# Nanobody design against a DUF465 domain-containing protein

The target was the DUF465 domain-containing protein from Deltaproteobacteria bacterium RBG_13_65_10.

Target sequence: MDAKDEALIAEVAKENEELKKLWEEHLEYKRKIGNLDGRPYLTAEQEIERKRLQKYKLAGKDRIEEIVRPYRQ

Starting nanobody, numbered sequentially along the chain: QVQLVESGGGLVRTGGSLRLSCAASGSSSIPYYSKWYRQAPGLQREWIATIFLGGSTSYASSVEGRFTGSRENEETVYLYLNNLEPEDTAVYYCEVSDLMERESYWGQGTQVTVSS

Backbone model:
């Protein structure tokens, strides 16, 4: 997502609780994936967790984009 | 296809507690999040809680502080109903949203009855 999109999300989230929660979860997924990607290697369990987090992040992002689409030009 | 199973309703006295469950199963491991609604006789269906994919929750003001949602896994969520009052008597429904296919599924509901 670009900076324009993130600014729009932050503004709409002030009045949309669903978007606020989805955005908070999205940022948490990014943080957790980044922590795993910072390691020299991952265990089998960590690889499964990373794939799960990526799946959740993608699903949440799709919903976020659906919510914010009406607010775009 | 997503199959929904709701359970946990029943008869309870004022001040009592119940745990409702909503299990969504099917051929897919696609992530879901759940909304809980309730409908008392003669009233419109009322949204009461959302349990998001990552376990975050939102509540209607009428139940906040008394009801707690949690996610067990990708398929199962719970709604804990505490300090129940007669006005909480209703059929409770779970809606499961498939975020990837943009489809929603509803269960048949589970009856909660709170006696004085």
């Amino acid at each position: 997502m670009d900076a324009k999109d993130e600014a729009l999300i932050a503004e709409v989230a002030k009045e949309n609780e669903e978007l606020k929660k989805l955005w908070e979860e999205h940022l948490e997924y990014k943080r957790k994936i980044g922590n795993l990607d910072g390691r020299p290697y991952l265990t089998a369990e960590q690889e499964i967790e990373r794939k799960r987090l990526q799946k959740y992040k993608l699903a949440g992002k799709d919903r976020i984009e659906e919510i914010v689409r009406p607010y775009r030009q | 296809q997503v199959q929904l199973v709701e359970s946990g309703g029943g008869l309870v006295r004022t001040g009592g507690s119940l745990r409702l469950s909503c299990a969504a199963s099917g051929s897919s491991s696609i992530p879901y999040y759940s909304k809980w609604y309730r409908q008392a006789p003669g009233l419109q269906r009322e949204w009461i809680a959302t349990i998001f994919l990552g376990g975050s929750t939102s509540y209607a003001s009428s139940v906040e502080g008394r009801f707690t949602g949690s996610r067990e896994n990708e398929e199962t969520v719970y709604l804990y109903l505490n300090n129940l009052e007669p006005e909480d008597t209703a059929v409770y429904y779970c809606e499961v949203s498939d975020l990837m296919e943009r489809e929603s599924y509803w269960g048949q509901g589970t009856q909660v009855t709170v006696s004085s």

All structures and binding effects described here were predicted by computation, not measured in a laboratory.

## Trial 1: Y33->W/L53->I

Y33->W/L53->I was predicted to be damaging, so the starting design remained the template, the best design so far. Binder Y33 in CDR1 had hydrogen-bonded to target E18, while L53 in CDR2 lay against target Y56. The variant could not be placed reliably, leaving the responsible mutation unknown.

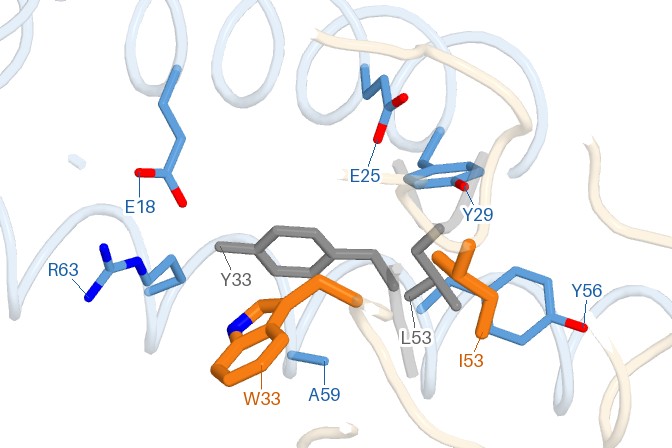
Y33->W/L53->I near target E18, Y29 and Y56, with old side chains gray, new ones orange and target residues blue. Throughout, dashed lines are the polar contacts of just the one model drawn; the text goes by what most predictions agree on, which may be fewer bonds.

## Trial 2: M100->E

Predicted affinity was lower with M100->E in CDR3. Methionine had rested on target A59, and no dependable pose emerged for glutamate. A negative charge may have been unwelcome beside that nonpolar residue and the target's acidic D62.

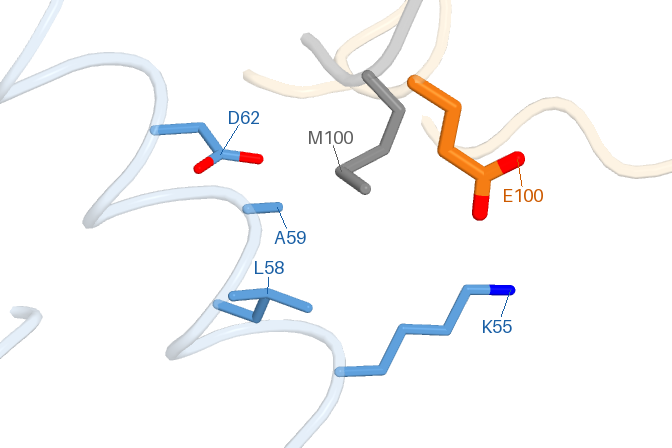
M100->E with target K55, L58, A59 and D62.

## Trial 3: F52->K

The CDR2 variant F52->K was predicted to bind worse. Phenylalanine had covered target E18, K21 and L22. The new pose was uncertain, but a flexible, charged chain probably substituted poorly for a broad ring.

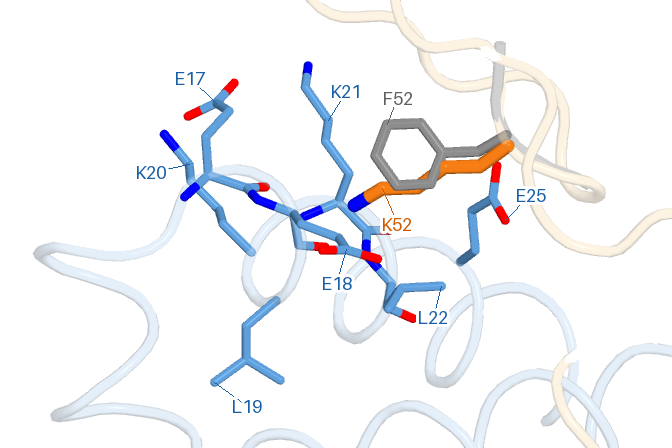
F52->K laid onto the template's pose, near target E18, K21 and L22.

## Trial 4: P31->A/G54->L

P31->A/G54->L was predicted to be tolerated, without a clear gain, and was not kept. In CDR1, alanine gave up proline's packing against target K55, Y56 and A59. In CDR2, L54 kept the backbone hydrogen bond to target E25 and lost the one to Y29, but packed against both and E28. Binder L53 also gained a backbone bond to target E25. Losses and gains may have cancelled.

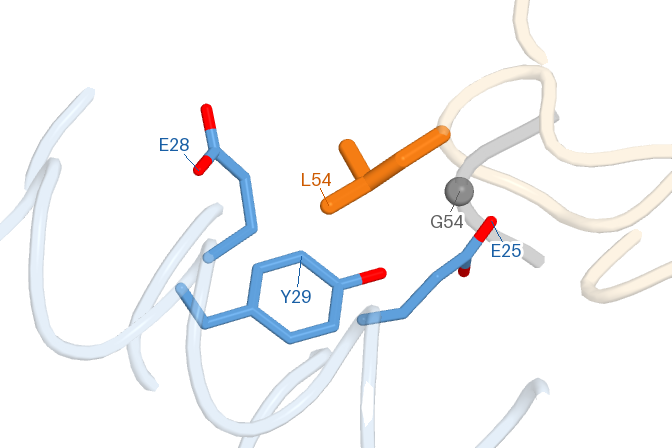
G54->L with target E25, E28 and Y29.

## Trial 5: S56->R

S56->R lowered predicted affinity. This CDR2 serine had nestled against target E25, hydrogen-bonding through both backbone and side chain. Arginine offered a complementary charge but yielded no reliable pose, perhaps because it was too long for that close arrangement.

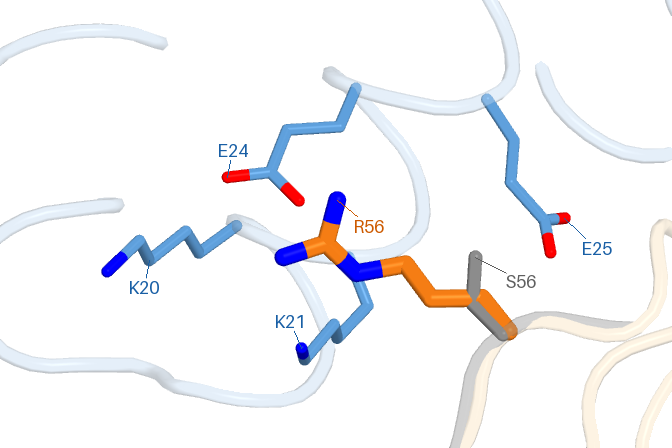
S56->R laid onto the template's pose, near target K21, E24 and E25.

## Trial 6: T57->S

T57->S in CDR2 was predicted to be damaging. Threonine had bonded to target K21 through its backbone, which serine shares, yet the variant's placement was uncertain. The contacts did not explain this loss.

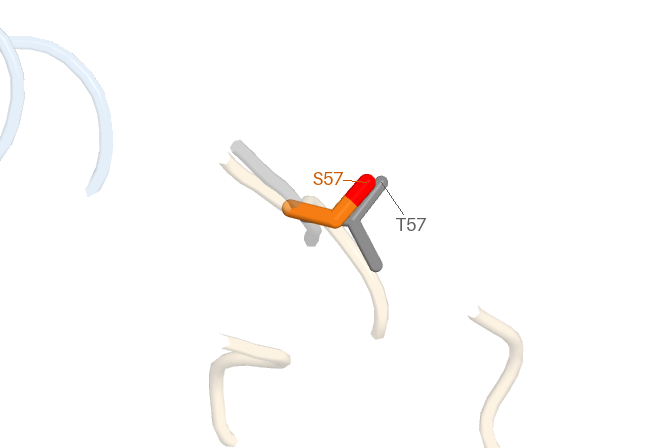
T57->S, with no target residue close enough to be drawn.

## Trial 7: L99->Y

L99->Y was predicted to be advantageous and entered the template. Leucine in CDR3 had touched only target A59, whereas tyrosine also reached L58 and D62. Its longer, polar-tipped side chain plausibly suited this partly nonpolar, partly acidic stretch of helix.

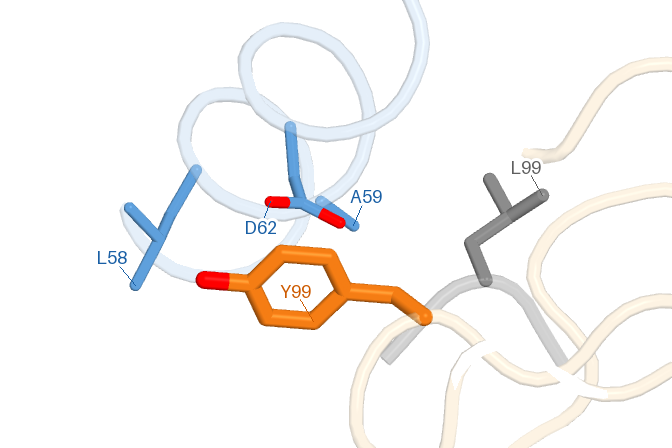
L99->Y with target L58, A59 and D62.

## Trial 8: F52->Y/L53->P

Predicted affinity was higher with F52->Y/L53->P, and both mutations were carried forward. Y52 kept a ring against target E18 and K21, while P53 only grazed target E25, Y29 and Y56. The pose shifted: binder S29 gained a hydrogen bond to target K55 and binder S58 met target E17, while binder Y99 left target D62. Repositioning may have supplied the benefit, but neither mutation was tested alone.

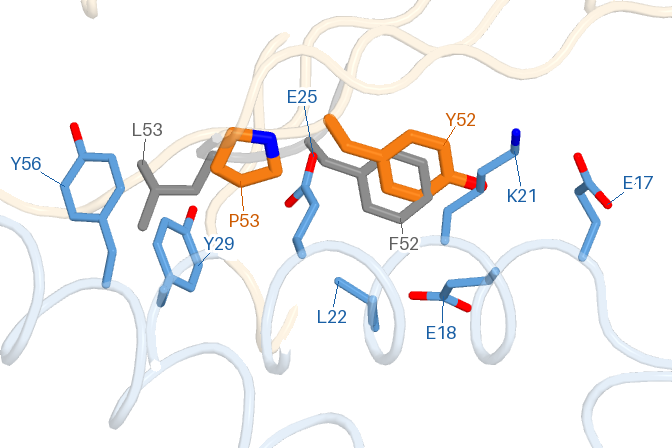
F52->Y/L53->P with target E18, K21, E25 and Y56.

## Trial 9: P53->Q

With P53->Q, the nanobody was predicted to bind worse. Glutamine packed more fully against target Y56 than proline had, but binder Y99 lost its contacts with target L22, A59 and G60. The local gain apparently came at the expense of CDR3.

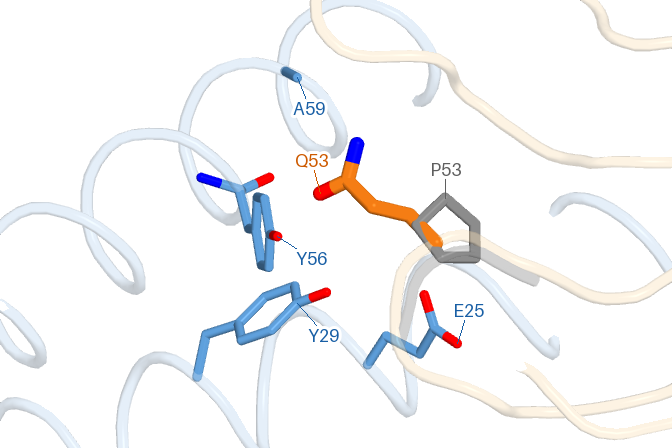
P53->Q with target E25, Y29, Y56 and A59.

## Trial 10: P31->W/Y99->Q

The P31->W/Y99->Q variant was predicted to bind better and became the template. W31 merely brushed target Y56, where proline had packed. Q99 kept tyrosine's contacts with target A59 and R63, gave up L22 and G60, and hydrogen-bonded to D62. Meanwhile, binder Y32 settled onto target L22, Y56 and A59. These gains seemingly outweighed contacts lost at target E17, E18 and K55, though the credit could not be divided between the mutations.

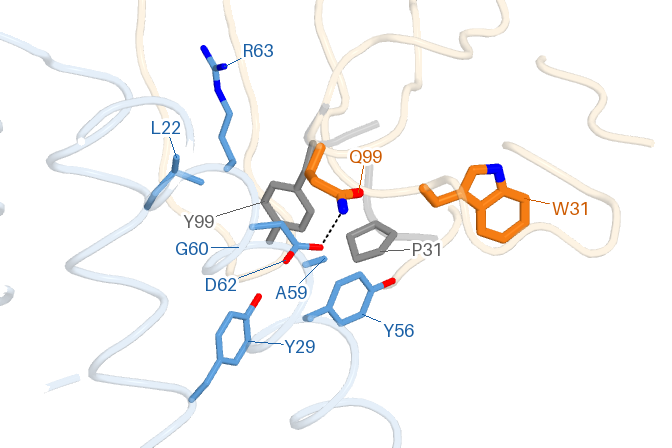
P31->W/Y99->Q with target L22, Y56, A59, D62 and R63.

## Trial 11: P53->L/Q99->L

P53->L/Q99->L, restoring two original leucines, was predicted to be severely damaging. L53 met target Y56 as proline had, but L99 lost the bond to target D62 and scarcely reached A59 and R63. Binder Y32 also came away from target L22 and Y56, suggesting that the old residues no longer suited the rearranged interface.

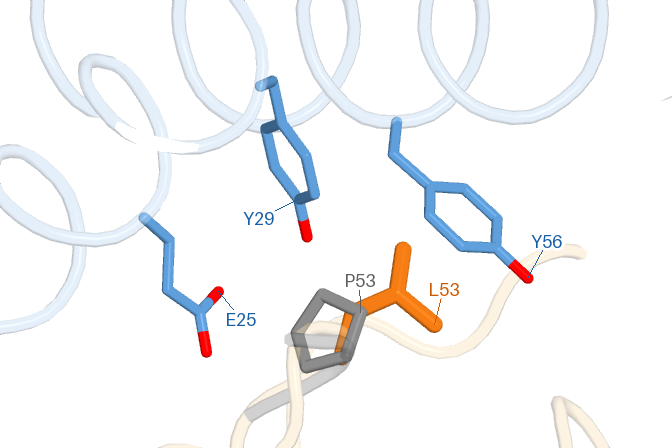
P53->L with target E25, Y29 and Y56.

## Trial 12: Y32->K/S56->T

Predicted affinity was much lower with Y32->K/S56->T. Y32 in CDR1 had covered target L22, Y56, A59 and G60, whereas lysine found no lasting contact. T56 retained a hydrogen bond to target E25 but lost serine's backbone bond and packing. The pose shifted, separating binder Y33 and Y52 from target E18. Either mutation could have been responsible.

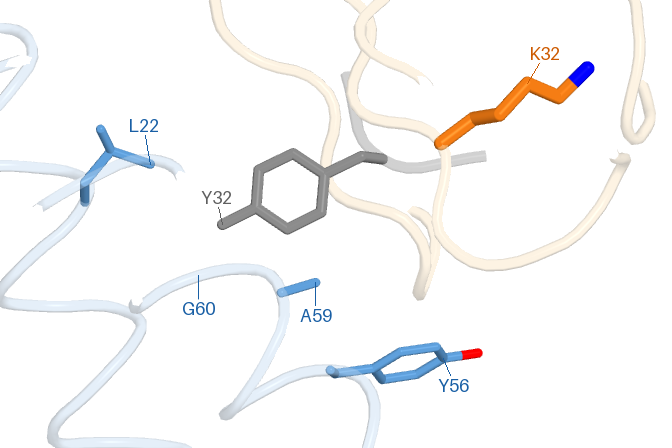
Y32->K with target L22, Y56, A59 and G60.

## Trial 13: G54->S

The G54->S variant was predicted to bind far worse. Glycine's backbone had bonded to target E25 and Y29, and serine left no trustworthy pose. Size alone was an unconvincing explanation, since leucine had been tolerated here, albeit alongside P31->A in an earlier template. The cause remained unclear.

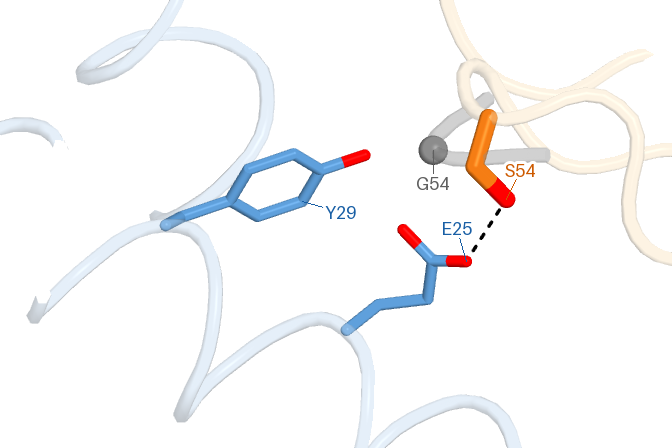
G54->S with target E25 and Y29.

## Trial 14: Q99->L

Q99->L alone was predicted to be damaging. Leucine still lay against target A59 and R63 but could not replace glutamine's hydrogen bond to D62, which suggested that the polar tip mattered. Binder Y32 also lost target A59, and binder P53 lost target Y56. The steeper fall in trial 11 implied that P53->L had added harm there.

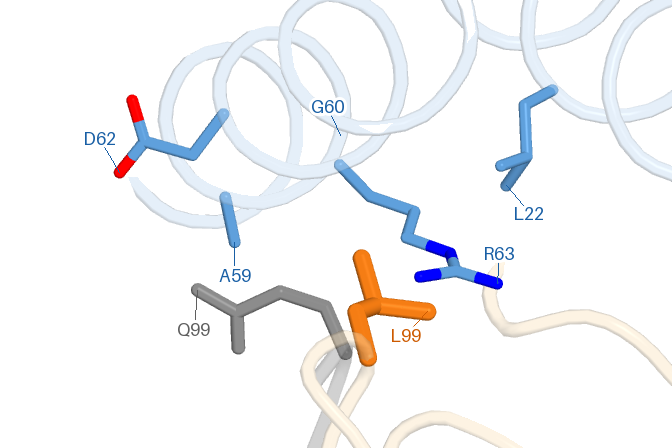
Q99->L with target A59, D62 and R63.

## Trial 15: Y52->V

Y52->V sharply lowered predicted affinity. Tyrosine had spanned target E18, K21 and L22, and the valine variant could not be positioned with confidence. Together with F52->K, this pointed to a need for an aromatic ring, which can lie across the hydrocarbon stems of charged residues.

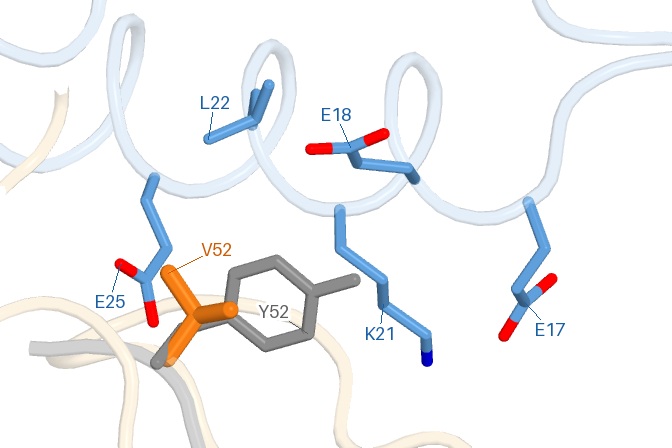
Y52->V laid onto the template's pose, near target E18, K21 and L22.

## Trial 16: Y32->F

Y32->F was predicted to be advantageous and was kept. Phenylalanine held on to target L22, A59 and G60 while giving up Y56. This largely nonpolar patch probably preferred a ring without a hydroxyl, which is costly to bury unpaired.

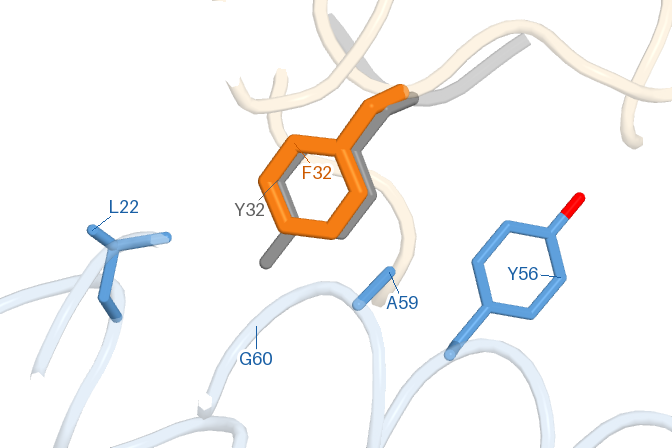
Y32->F with target L22, Y56, A59 and G60.

## Final design: P31->W/Y32->F/F52->Y/L53->P/L99->Q

The best design overall was: QVQLVESGGGLVRTGGSLRLSCAASGSSSIWFYSKWYRQAPGLQREWIATIYPGGSTSYASSVEGRFTGSRENEETVYLYLNNLEPEDTAVYYCEVSDQMERESYWGQGTQVTVSS

It was predicted to bind far better than the starting nanobody, with a confidently modelled interface.

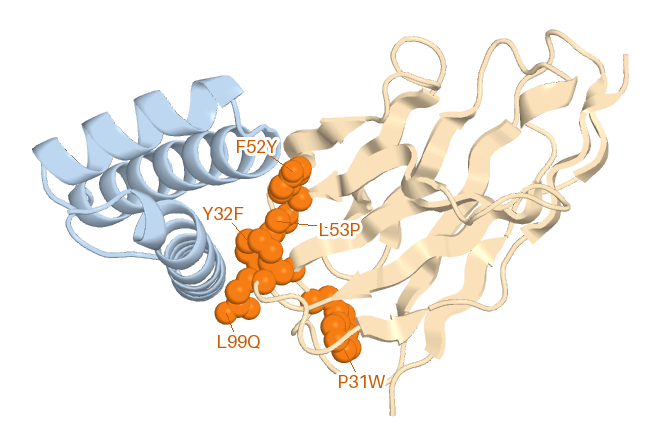
The final complex, with the target pale blue, the binder pale orange and side chains that differ from the start as orange spheres.

## What this target wants from a binder

The predictions favored two aromatic anchors on the binder: phenylalanine at 32 over target L22, A59 and G60, and a ring at 52 across target E18, K21 and L22. They also favored preserving binder G54, G55, S56 and T57, whose backbone bonded to target K21, Y29 and especially E25. In the later templates, proline was preferred at binder position 53, beside target Y56, and glutamine outperformed leucine at 99, bonding to target D62.

Further modelled support came from binder Y33, S58 and framework E74, which hydrogen-bonded to target E18, E17 and Y56 respectively, and from binder M100 against target D62, R63 and E66. Binder W31 had no demonstrated value of its own.

The predictions argued against losing the binder's ring at 52, placing an acid at 100 or arginine at 56, and even the small changes G54->S and T57->S. Lysine at 32 also looked unsuitable, though it was only tried in a pair.